The starting design is an antibody Fv modelled against a barstar domain protein from Coriobacteriales.

Starting design: VH: EVQLVESGGGLVQPGGSLRLSCAASGFTLYDNFIHWVRQAPGKGLEWIGEIYPKQDYTNVHEKFKDRFTISVDKAKNSAYLQMNSLRAEDTAVYYCTREMDFPTPADALDVWGQGTLVTVSS VL: DIQLTQSPSSLSASVGDRVTITCRASESLSDVNGSLLQWYQQKPGKAPKLLIYAGSNLQSGVPSRFSGSGSGTDFTLTISSLQPEDFATYYCQQDRDSPTFGQGTKLEIK

Target: MTDVVERPRYILSAKKMSDRNKALDYMYETLPLPSDGGRNLDAIADLMGELPSCVIELRHVELLDGNGPLAEWGLQLRRMLFDTALQRDDLDLVIVR

Predicted starting complex, target first:
Amino acid sequence: MTDVVERPRYILSAKKMSDRNKALDYMYETLPLPSDGGRNLDAIADLMGELPSCVIELRHVELLDGNGPLAEWGLQLRRMLFDTALQRDDLDLVIVR
Amino acid sequence: EVQLVESGGGLVQPGGSLRLSCAASGFTLYDNFIHWVRQAPGKGLEWIGEIYPKQDYTNVHEKFKDRFTISVDKAKNSAYLQMNSLRAEDTAVYYCTREMDFPTPADALDVWGQGTLVTVSS
Amino acid sequence: DIQLTQSPSSLSASVGDRVTITCRASESLSDVNGSLLQWYQQKPGKAPKLLIYAGSNLQSGVPSRFSGSGSGTDFTLTISSLQPEDFATYYCQQDRDSPTFGQGTKLEIK
Repeated sequence: MTDVVERPRYILSAKKMSDRNKALDYMYETLPLPSDGGRNLDAIADLMGELPSCVIELRHVELLDGNGPLAEWGLQLRRMLFDTALQRDDLDLVIVR
Repeated sequence: EVQLVESGGGLVQPGGSLRLSCAASGFTLYDNFIHWVRQAPGKGLEWIGEIYPKQDYTNVHEKFKDRFTISVDKAKNSAYLQMNSLRAEDTAVYYCTREMDFPTPADALDVWGQGTLVTVSS
Repeated sequence: DIQLTQSPSSLSASVGDRVTITCRASESLSDVNGSLLQWYQQKPGKAPKLLIYAGSNLQSGVPSRFSGSGSGTDFTLTISSLQPEDFATYYCQQDRDSPTFGQGTKLEIK
């Protein structure tokens, strides 16, 4: 008897993060985060620390490169995602091109 | 209103080169992901690549990256597909198309030009 | 690349018929929020036209007789009451990886 339950998977695409407000809206709409969460990276990091066990598939991560309209905030976002996944054994960040 | 128009197709000999143009009107091409897709006569659709000028981002499928280059001219609100070392199997209608903006993570192609025919024949 | 196989490759149907076209992917296109699969209509001599995005969302300006369903590897496009203008070839397309299209389904009106 096999009782393997696949962890929920959430796809985050950097293509949908063309400016800071869109990126924040998109993350709150895509990840199972409380709707009254703070609109900054520290708040999202804290909320991600409380997510149930899951897999986050991050697509087009190269767009969070410090260039374009996100600039340095985009690099900080990328760092926050990686750091949050490193702090937990039960949240996996999978990079997809 | 929102429109993409391809041009530059024609008859070319094997081994030749051709540059296709994609002129955008009704929106700023610089702020959008623009794709090139081709369709050989009687065949299906084949993705070639994409460009996002705002971040100097270009991605061409491995099949084509040795011979095809995608670029943009912001002042002319136009994208280009440079095709080199053309072969008979490159005969196709070439489309430029725009990727739909949010609200979905899917990269749907919501605006298409009417295409330009490239024929590679001796 | 992710392979998409459409069924049937062609069909004939009468005006008013309910038509179903399937698309099978070589790997899952879905997450908890939806699916990375589109449907396009292409009439002879014309560019493709987006019908359905993200598995089941109807594109603006597309008649409500068109609908998309399915998840994982199996997806369906349905035309609830076929009209004469629906004569076309239909393609599914995935964008979980480098975009690929199904081989197409040609719909002929009897």

Binder residues carry H: (heavy chain) or L: (light chain), and target residues have no prefix. Numbering is sequential along each chain.

The heavy chain surrounds Lys15, on a target helix, with acidic H:Glu50, H:Glu99 and H:Asp107, while H:Phe33, H:Gln55 and H:Tyr57 gather around Leu63. The light chain meets the target's strands, with CDR-L1 along Arg9 to Ile11 and CDR-L3 beside Glu57 and Arg59. This design is the first baseline. All structures and outcomes here are computed predictions, untested in the laboratory.

## Round 1

What does H:Ala106→Asp do in CDR-H3?

Result: The prediction is essentially unchanged, so alanine stays. Either residue hydrogen-bonds to Lys16 through its backbone, and the added carboxylate finds no partner.

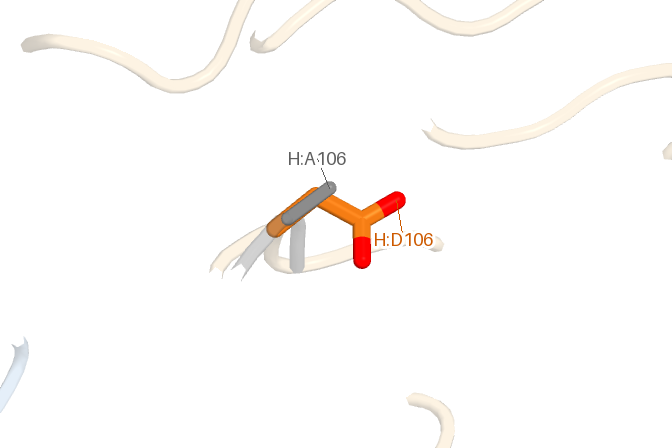
H:Ala106→Asp, old side chain gray and new orange, with no target residue (blue in other close-ups) near enough to draw. In every panel, a dashed line is a polar contact in that particular model; a bond that most other predictions lack is treated as absent in the text.

## Round 2

How does L:Arg96→Gln fare in CDR-L3?

Result: It comes out behind in the prediction. Glutamine keeps the backbone hydrogen bond to Arg59 but cannot replace the salt bridge to Glu57, which may matter on this baseline.

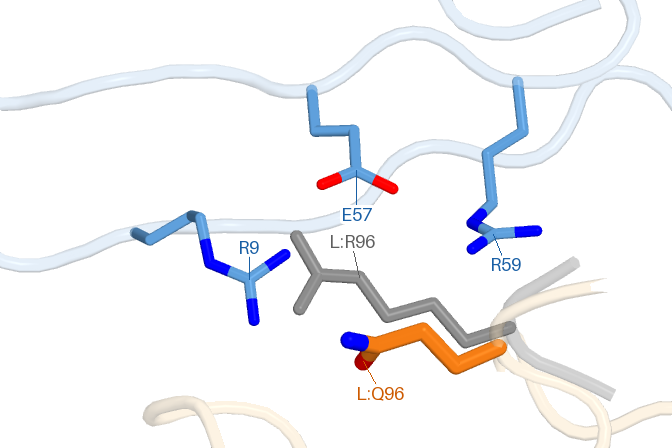
L:Arg96→Gln with Arg9, Glu57 and Arg59.

## Round 3

What about L:Asp95→Ser together with L:Arg96→Phe?

Result: The pair is expected to hurt. Phenylalanine rests against Arg9 and Ile11 but gives up the Glu57 salt bridge, while L:Ser95 loses its backbone bond to Arg59. Either change could be responsible.

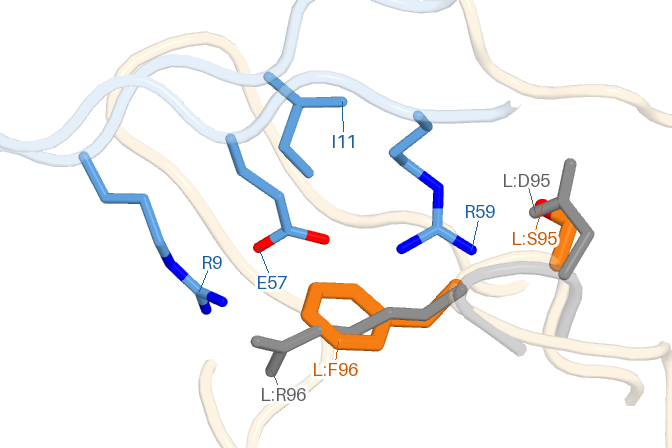
L:Asp95→Ser and L:Arg96→Phe with Arg9, Ile11, Glu57 and Arg59.

## Round 4

What follows from L:Asp31→Ala in CDR-L1?

Result: It comes out ahead in the prediction and becomes the baseline. Alanine stays against Arg9 and Ile11, dropping aspartate's Tyr10 contact and hydrogen bond to the Ile11 backbone. L:Asn33 takes over that bond, and H:Asp107 gains one to His60. A small nonpolar group may suit Ile11 and let the loop resettle.

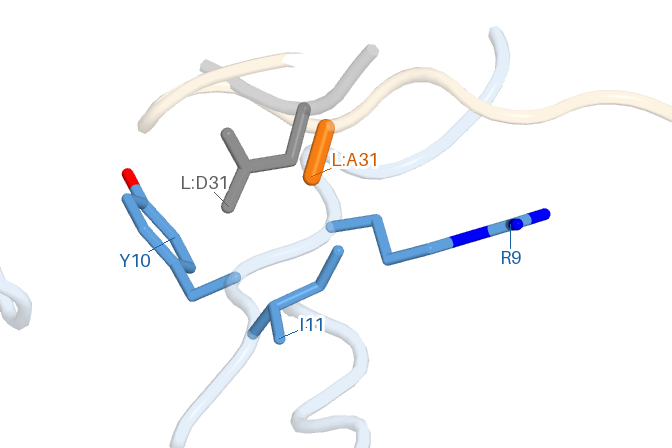
L:Asp31→Ala with Arg9, Tyr10 and Ile11.

## Round 5

How does L:Arg96→Gln fare on this baseline?

Result: It comes out about level and is not kept. The Glu57 salt bridge goes, but a hydrogen bond to Arg9 replaces a close approach between positive charges, plausibly offsetting the loss.

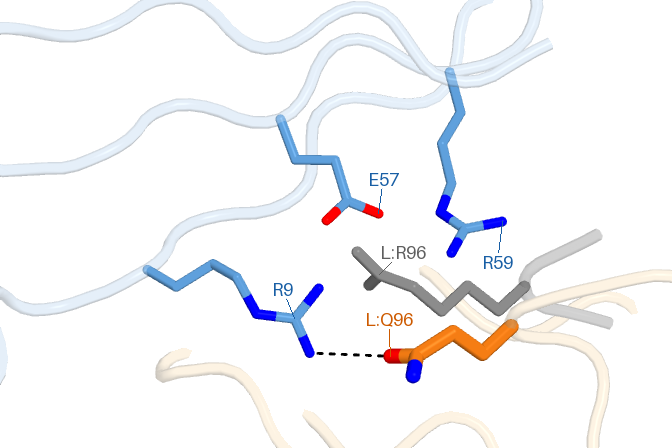
L:Arg96→Gln beside Arg9, Glu57 and Arg59.

## Round 6

What does L:Ser30→Leu do in CDR-L1?

Result: It is expected to hurt badly. Both residues only graze Arg9, and L:Asn33 no longer nestles against Ile11. These small contact changes do not explain so large a setback.

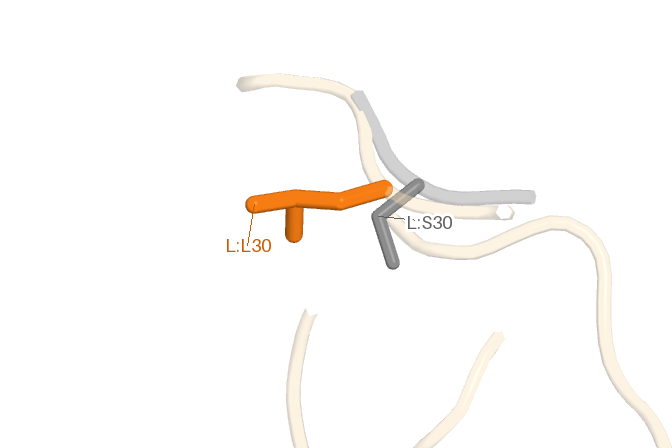
L:Ser30→Leu, with no target residue near enough to draw.

## Round 7

What happens with H:Tyr57→Glu in CDR-H2?

Result: The prediction hardly moves, and tyrosine stays. Its hydrogen bond to Glu62 and contact with Leu63 give way to an acid near acidic Glu62 and Asp65. That looks unfavorable, but H:Tyr52 now meets Leu63 and may compensate.

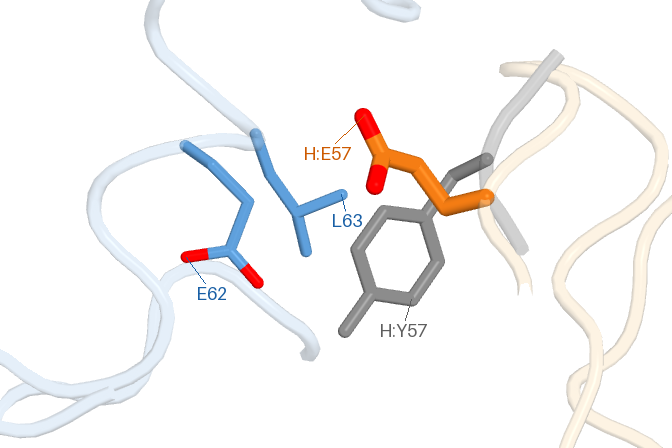
H:Tyr57→Glu with Glu62 and Leu63.

## Round 8

How does H:Glu50→Pro fare in CDR-H2?

Result: The design falls behind in the prediction. The Lys15 salt bridge disappears, and proline makes no lasting target contact. Lost charge pairing is a likely cause, though proline may also strain the backbone.

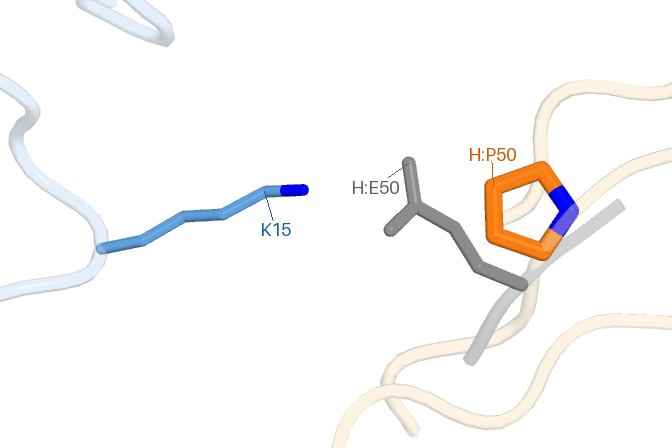
H:Glu50→Pro with Lys15.

## Round 9

What comes of combining H:Tyr57→Leu and L:Ser30→Thr?

Result: The pair roughly ties with the baseline, which stands. Leucine still touches Glu62 but loses tyrosine's hydrogen bond and Leu63 contact, while threonine gains a backbone bond to Arg9. The effects may be small or may cancel.

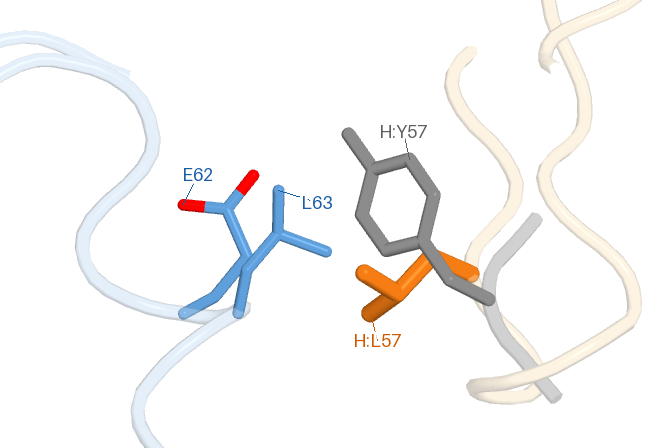
H:Tyr57→Leu with Glu62 and Leu63.

## Round 10

What about H:Glu99→Thr in CDR-H3 with L:Ser30→Asn?

Result: The pair comes out far behind in the prediction. The binder cannot be placed reliably, so its new contacts are unknown. Removing an acid paired with Lys15 is a plausible cause, but the light-chain change may contribute.

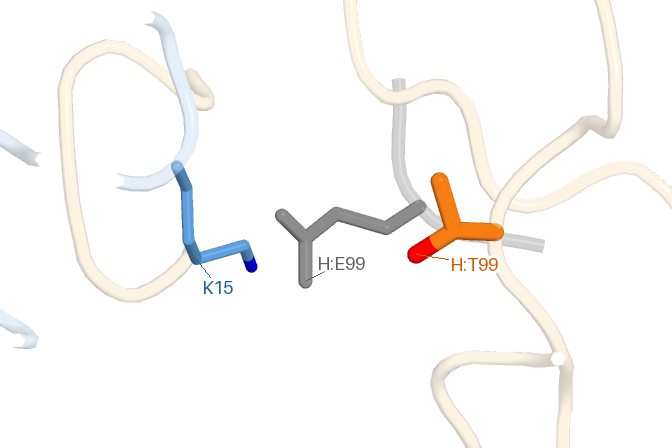
H:Glu99→Thr with Lys15.

## Round 11

How do H:Glu99→Asn and L:Asn33→Leu fare together?

Result: They are expected to hurt greatly. H:Asn99 lacks the Lys15 salt bridge, and L:Leu33 touches Thr30 but loses the bond to the Ile11 backbone. H:Asp107 also loses its links to Lys16, Arg59 and His60. Neither substitution can be singled out.

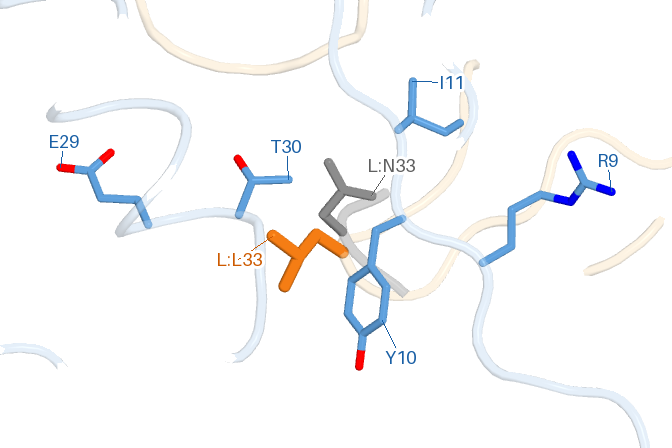
L:Asn33→Leu with Arg9, Tyr10, Ile11, Glu29 and Thr30.

## Round 12

What do H:Phe102→Asn and H:Pro103→Met do in CDR-H3?

Result: Together they are expected to help, and both join the baseline. Where proline only skimmed the target, methionine lies against helical Asp25, Tyr26 and Glu29. The backbone bond to Lys16 shifts from H:Phe102 to H:Thr104. Methionine's longer, flexible reach may explain the gain, although neither substitution is tested alone.

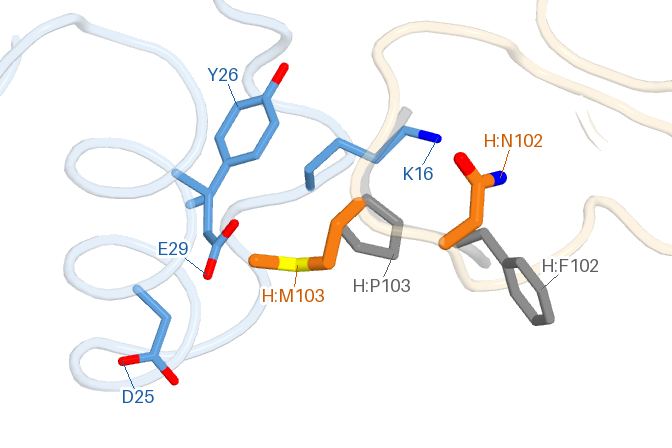
H:Phe102→Asn and H:Pro103→Met with Lys16, Asp25, Tyr26 and Glu29.

## Round 13

What follows from L:Ser30→Gly?

Result: Little changes in the prediction, so serine stays. Its hydrogen bond to Arg9, present in this baseline, uses the backbone, which glycine supplies too.

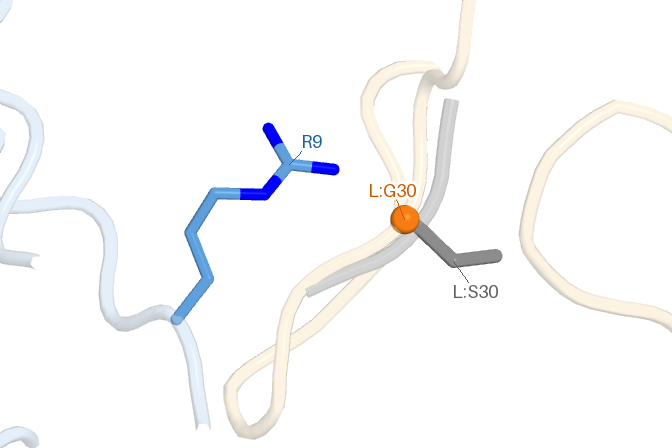
L:Ser30→Gly with Arg9.

## Round 14

How does H:Ala106→Asp fare on this baseline?

Result: This time it comes out ahead in the prediction and is carried forward. Its own contact remains the backbone bond to Lys16, but H:Pro105 gains a backbone bond to Arg59, H:Tyr57 bonds to Glu62, and H:Gln55 reaches Asn67. The contrast with round 1 suggests that the intervening substitutions change how the loop accommodates aspartate.

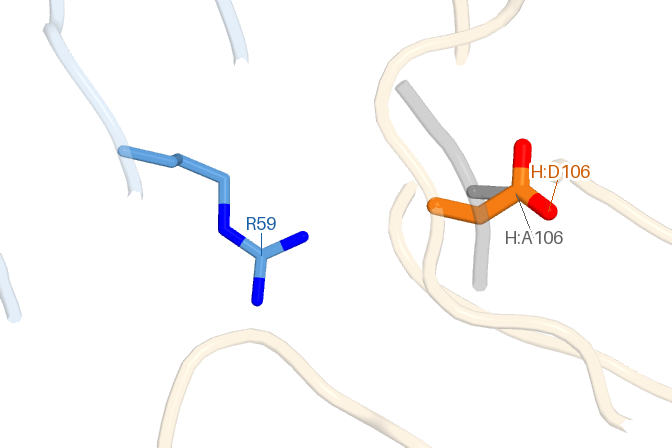
H:Ala106→Asp with Arg59.

## Round 15

What does H:Pro105→Glu do in CDR-H3?

Result: The prediction puts it far behind. Glutamate keeps the Ile11 and Arg59 contacts and adds a hydrogen bond to Tyr26. However, H:Met103 leaves Asp25 and Tyr26, and H:Asp101 loses its salt bridge to Lys22. Proline's rigidity probably holds these neighbors in place.

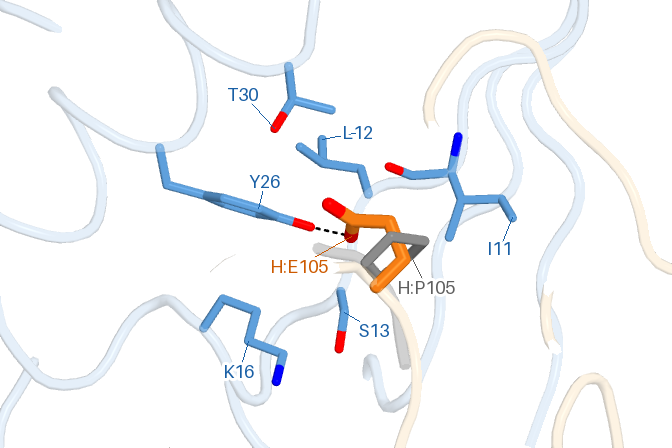
H:Pro105→Glu with Ile11, Leu12, Ser13, Lys16, Tyr26 and Thr30.

## Round 16

What happens with L:Asn33→Thr in CDR-L1?

Result: It is expected to hurt. Threonine preserves the bond to the Ile11 backbone and the Thr30 contact, and also touches Tyr10, so the contacts leave this outcome unexplained.

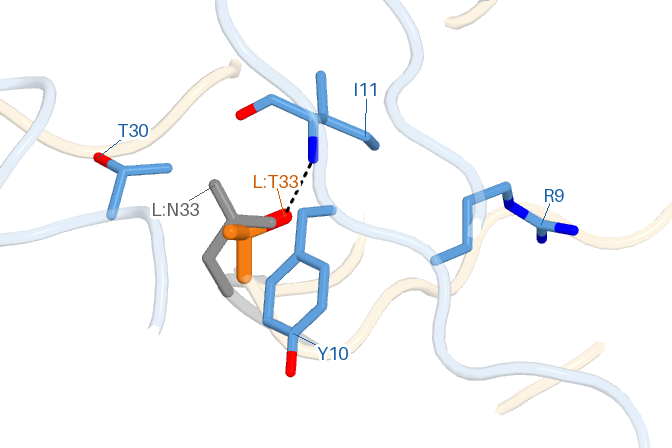
L:Asn33→Thr with Arg9, Tyr10, Ile11 and Thr30.

## Round 17

How does L:Asn33→Arg fare?

Result: Arginine comes out behind in the prediction. It hydrogen-bonds to Thr30 instead of the Ile11 backbone. A long, charged side chain may fit beside this strand less well than a compact amide.

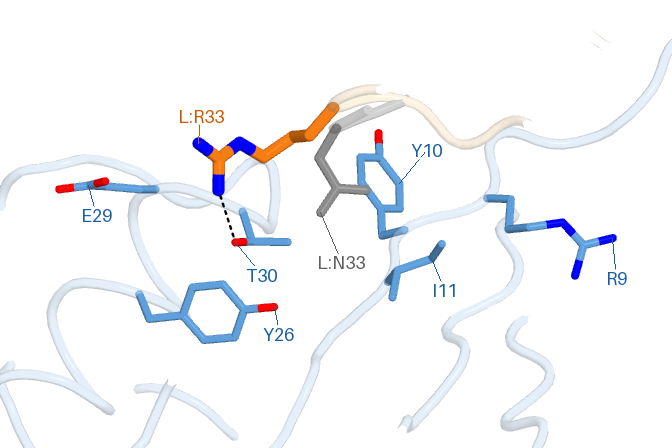
L:Asn33→Arg with Arg9, Tyr10, Ile11, Tyr26, Glu29 and Thr30.

## Round 18

What does L:Ala31→Glu do in CDR-L1?

Result: The substitution is expected to hurt. Glutamate keeps alanine's contacts and forms a salt bridge with Arg9, but sits near acidic Glu57. H:Pro105 and H:Asp107 also lose their bonds to Arg59. Repulsion and rearrangement may outweigh the new pairing.

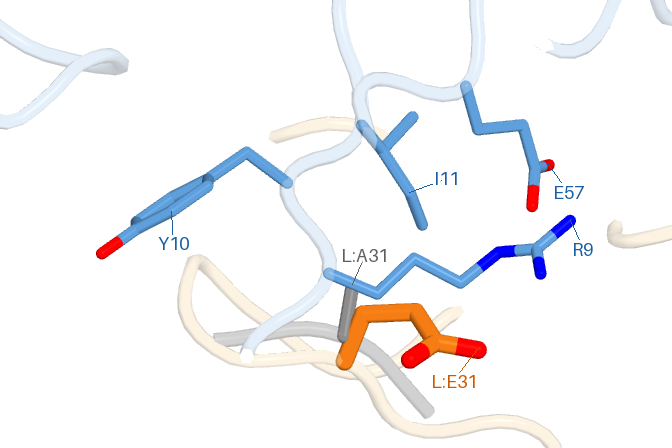
L:Ala31→Glu with Arg9, Tyr10, Ile11 and Glu57.

## The resulting design

The best design is the one from round 14, far ahead of the start in the prediction and with a confidently modelled interface. It carries L:Asp31→Ala, H:Phe102→Asn, H:Pro103→Met and H:Ala106→Asp.

Final design: VH: EVQLVESGGGLVQPGGSLRLSCAASGFTLYDNFIHWVRQAPGKGLEWIGEIYPKQDYTNVHEKFKDRFTISVDKAKNSAYLQMNSLRAEDTAVYYCTREMDNMTPDDALDVWGQGTLVTVSS VL: DIQLTQSPSSLSASVGDRVTITCRASESLSAVNGSLLQWYQQKPGKAPKLLIYAGSNLQSGVPSRFSGSGSGTDFTLTISSLQPEDFATYYCQQDRDSPTFGQGTKLEIK

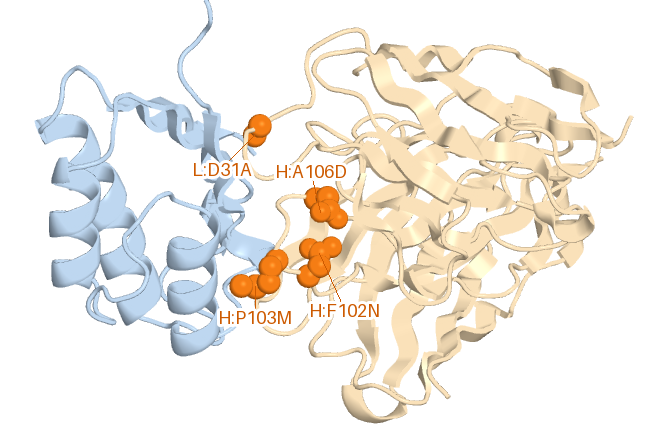
The whole final complex, target pale blue and binder pale orange, with side chains that differ from the start as orange spheres.

## What this target wants

The predictions favor acids facing the target's basic residues: H:Glu50, H:Glu99 and H:Asp107 around Lys15, H:Asp101 at Lys22, and L:Asp95 joining H:Asp107 at Arg59. Within CDR-H3, they favor rigid H:Pro105, flexible H:Met103 against Asp25 and Tyr26 together with H:Asn102, and, in that setting, H:Asp106.

Along the strand from Arg9 to Ile11, they favor small, nonpolar L:Ala31, the compact amide of L:Asn33, and a small residue such as L:Ser30. H:Tyr57 appears tolerant of change, while the value of L:Arg96 depends on its surroundings.

The predictions argue against removing the acids around Lys15, replacing H:Pro105 or L:Asn33, putting leucine in place of L:Ser30, or swapping L:Ala31 for an acid. A new hydrogen bond or salt bridge is a poor trade when neighboring residues lose theirs.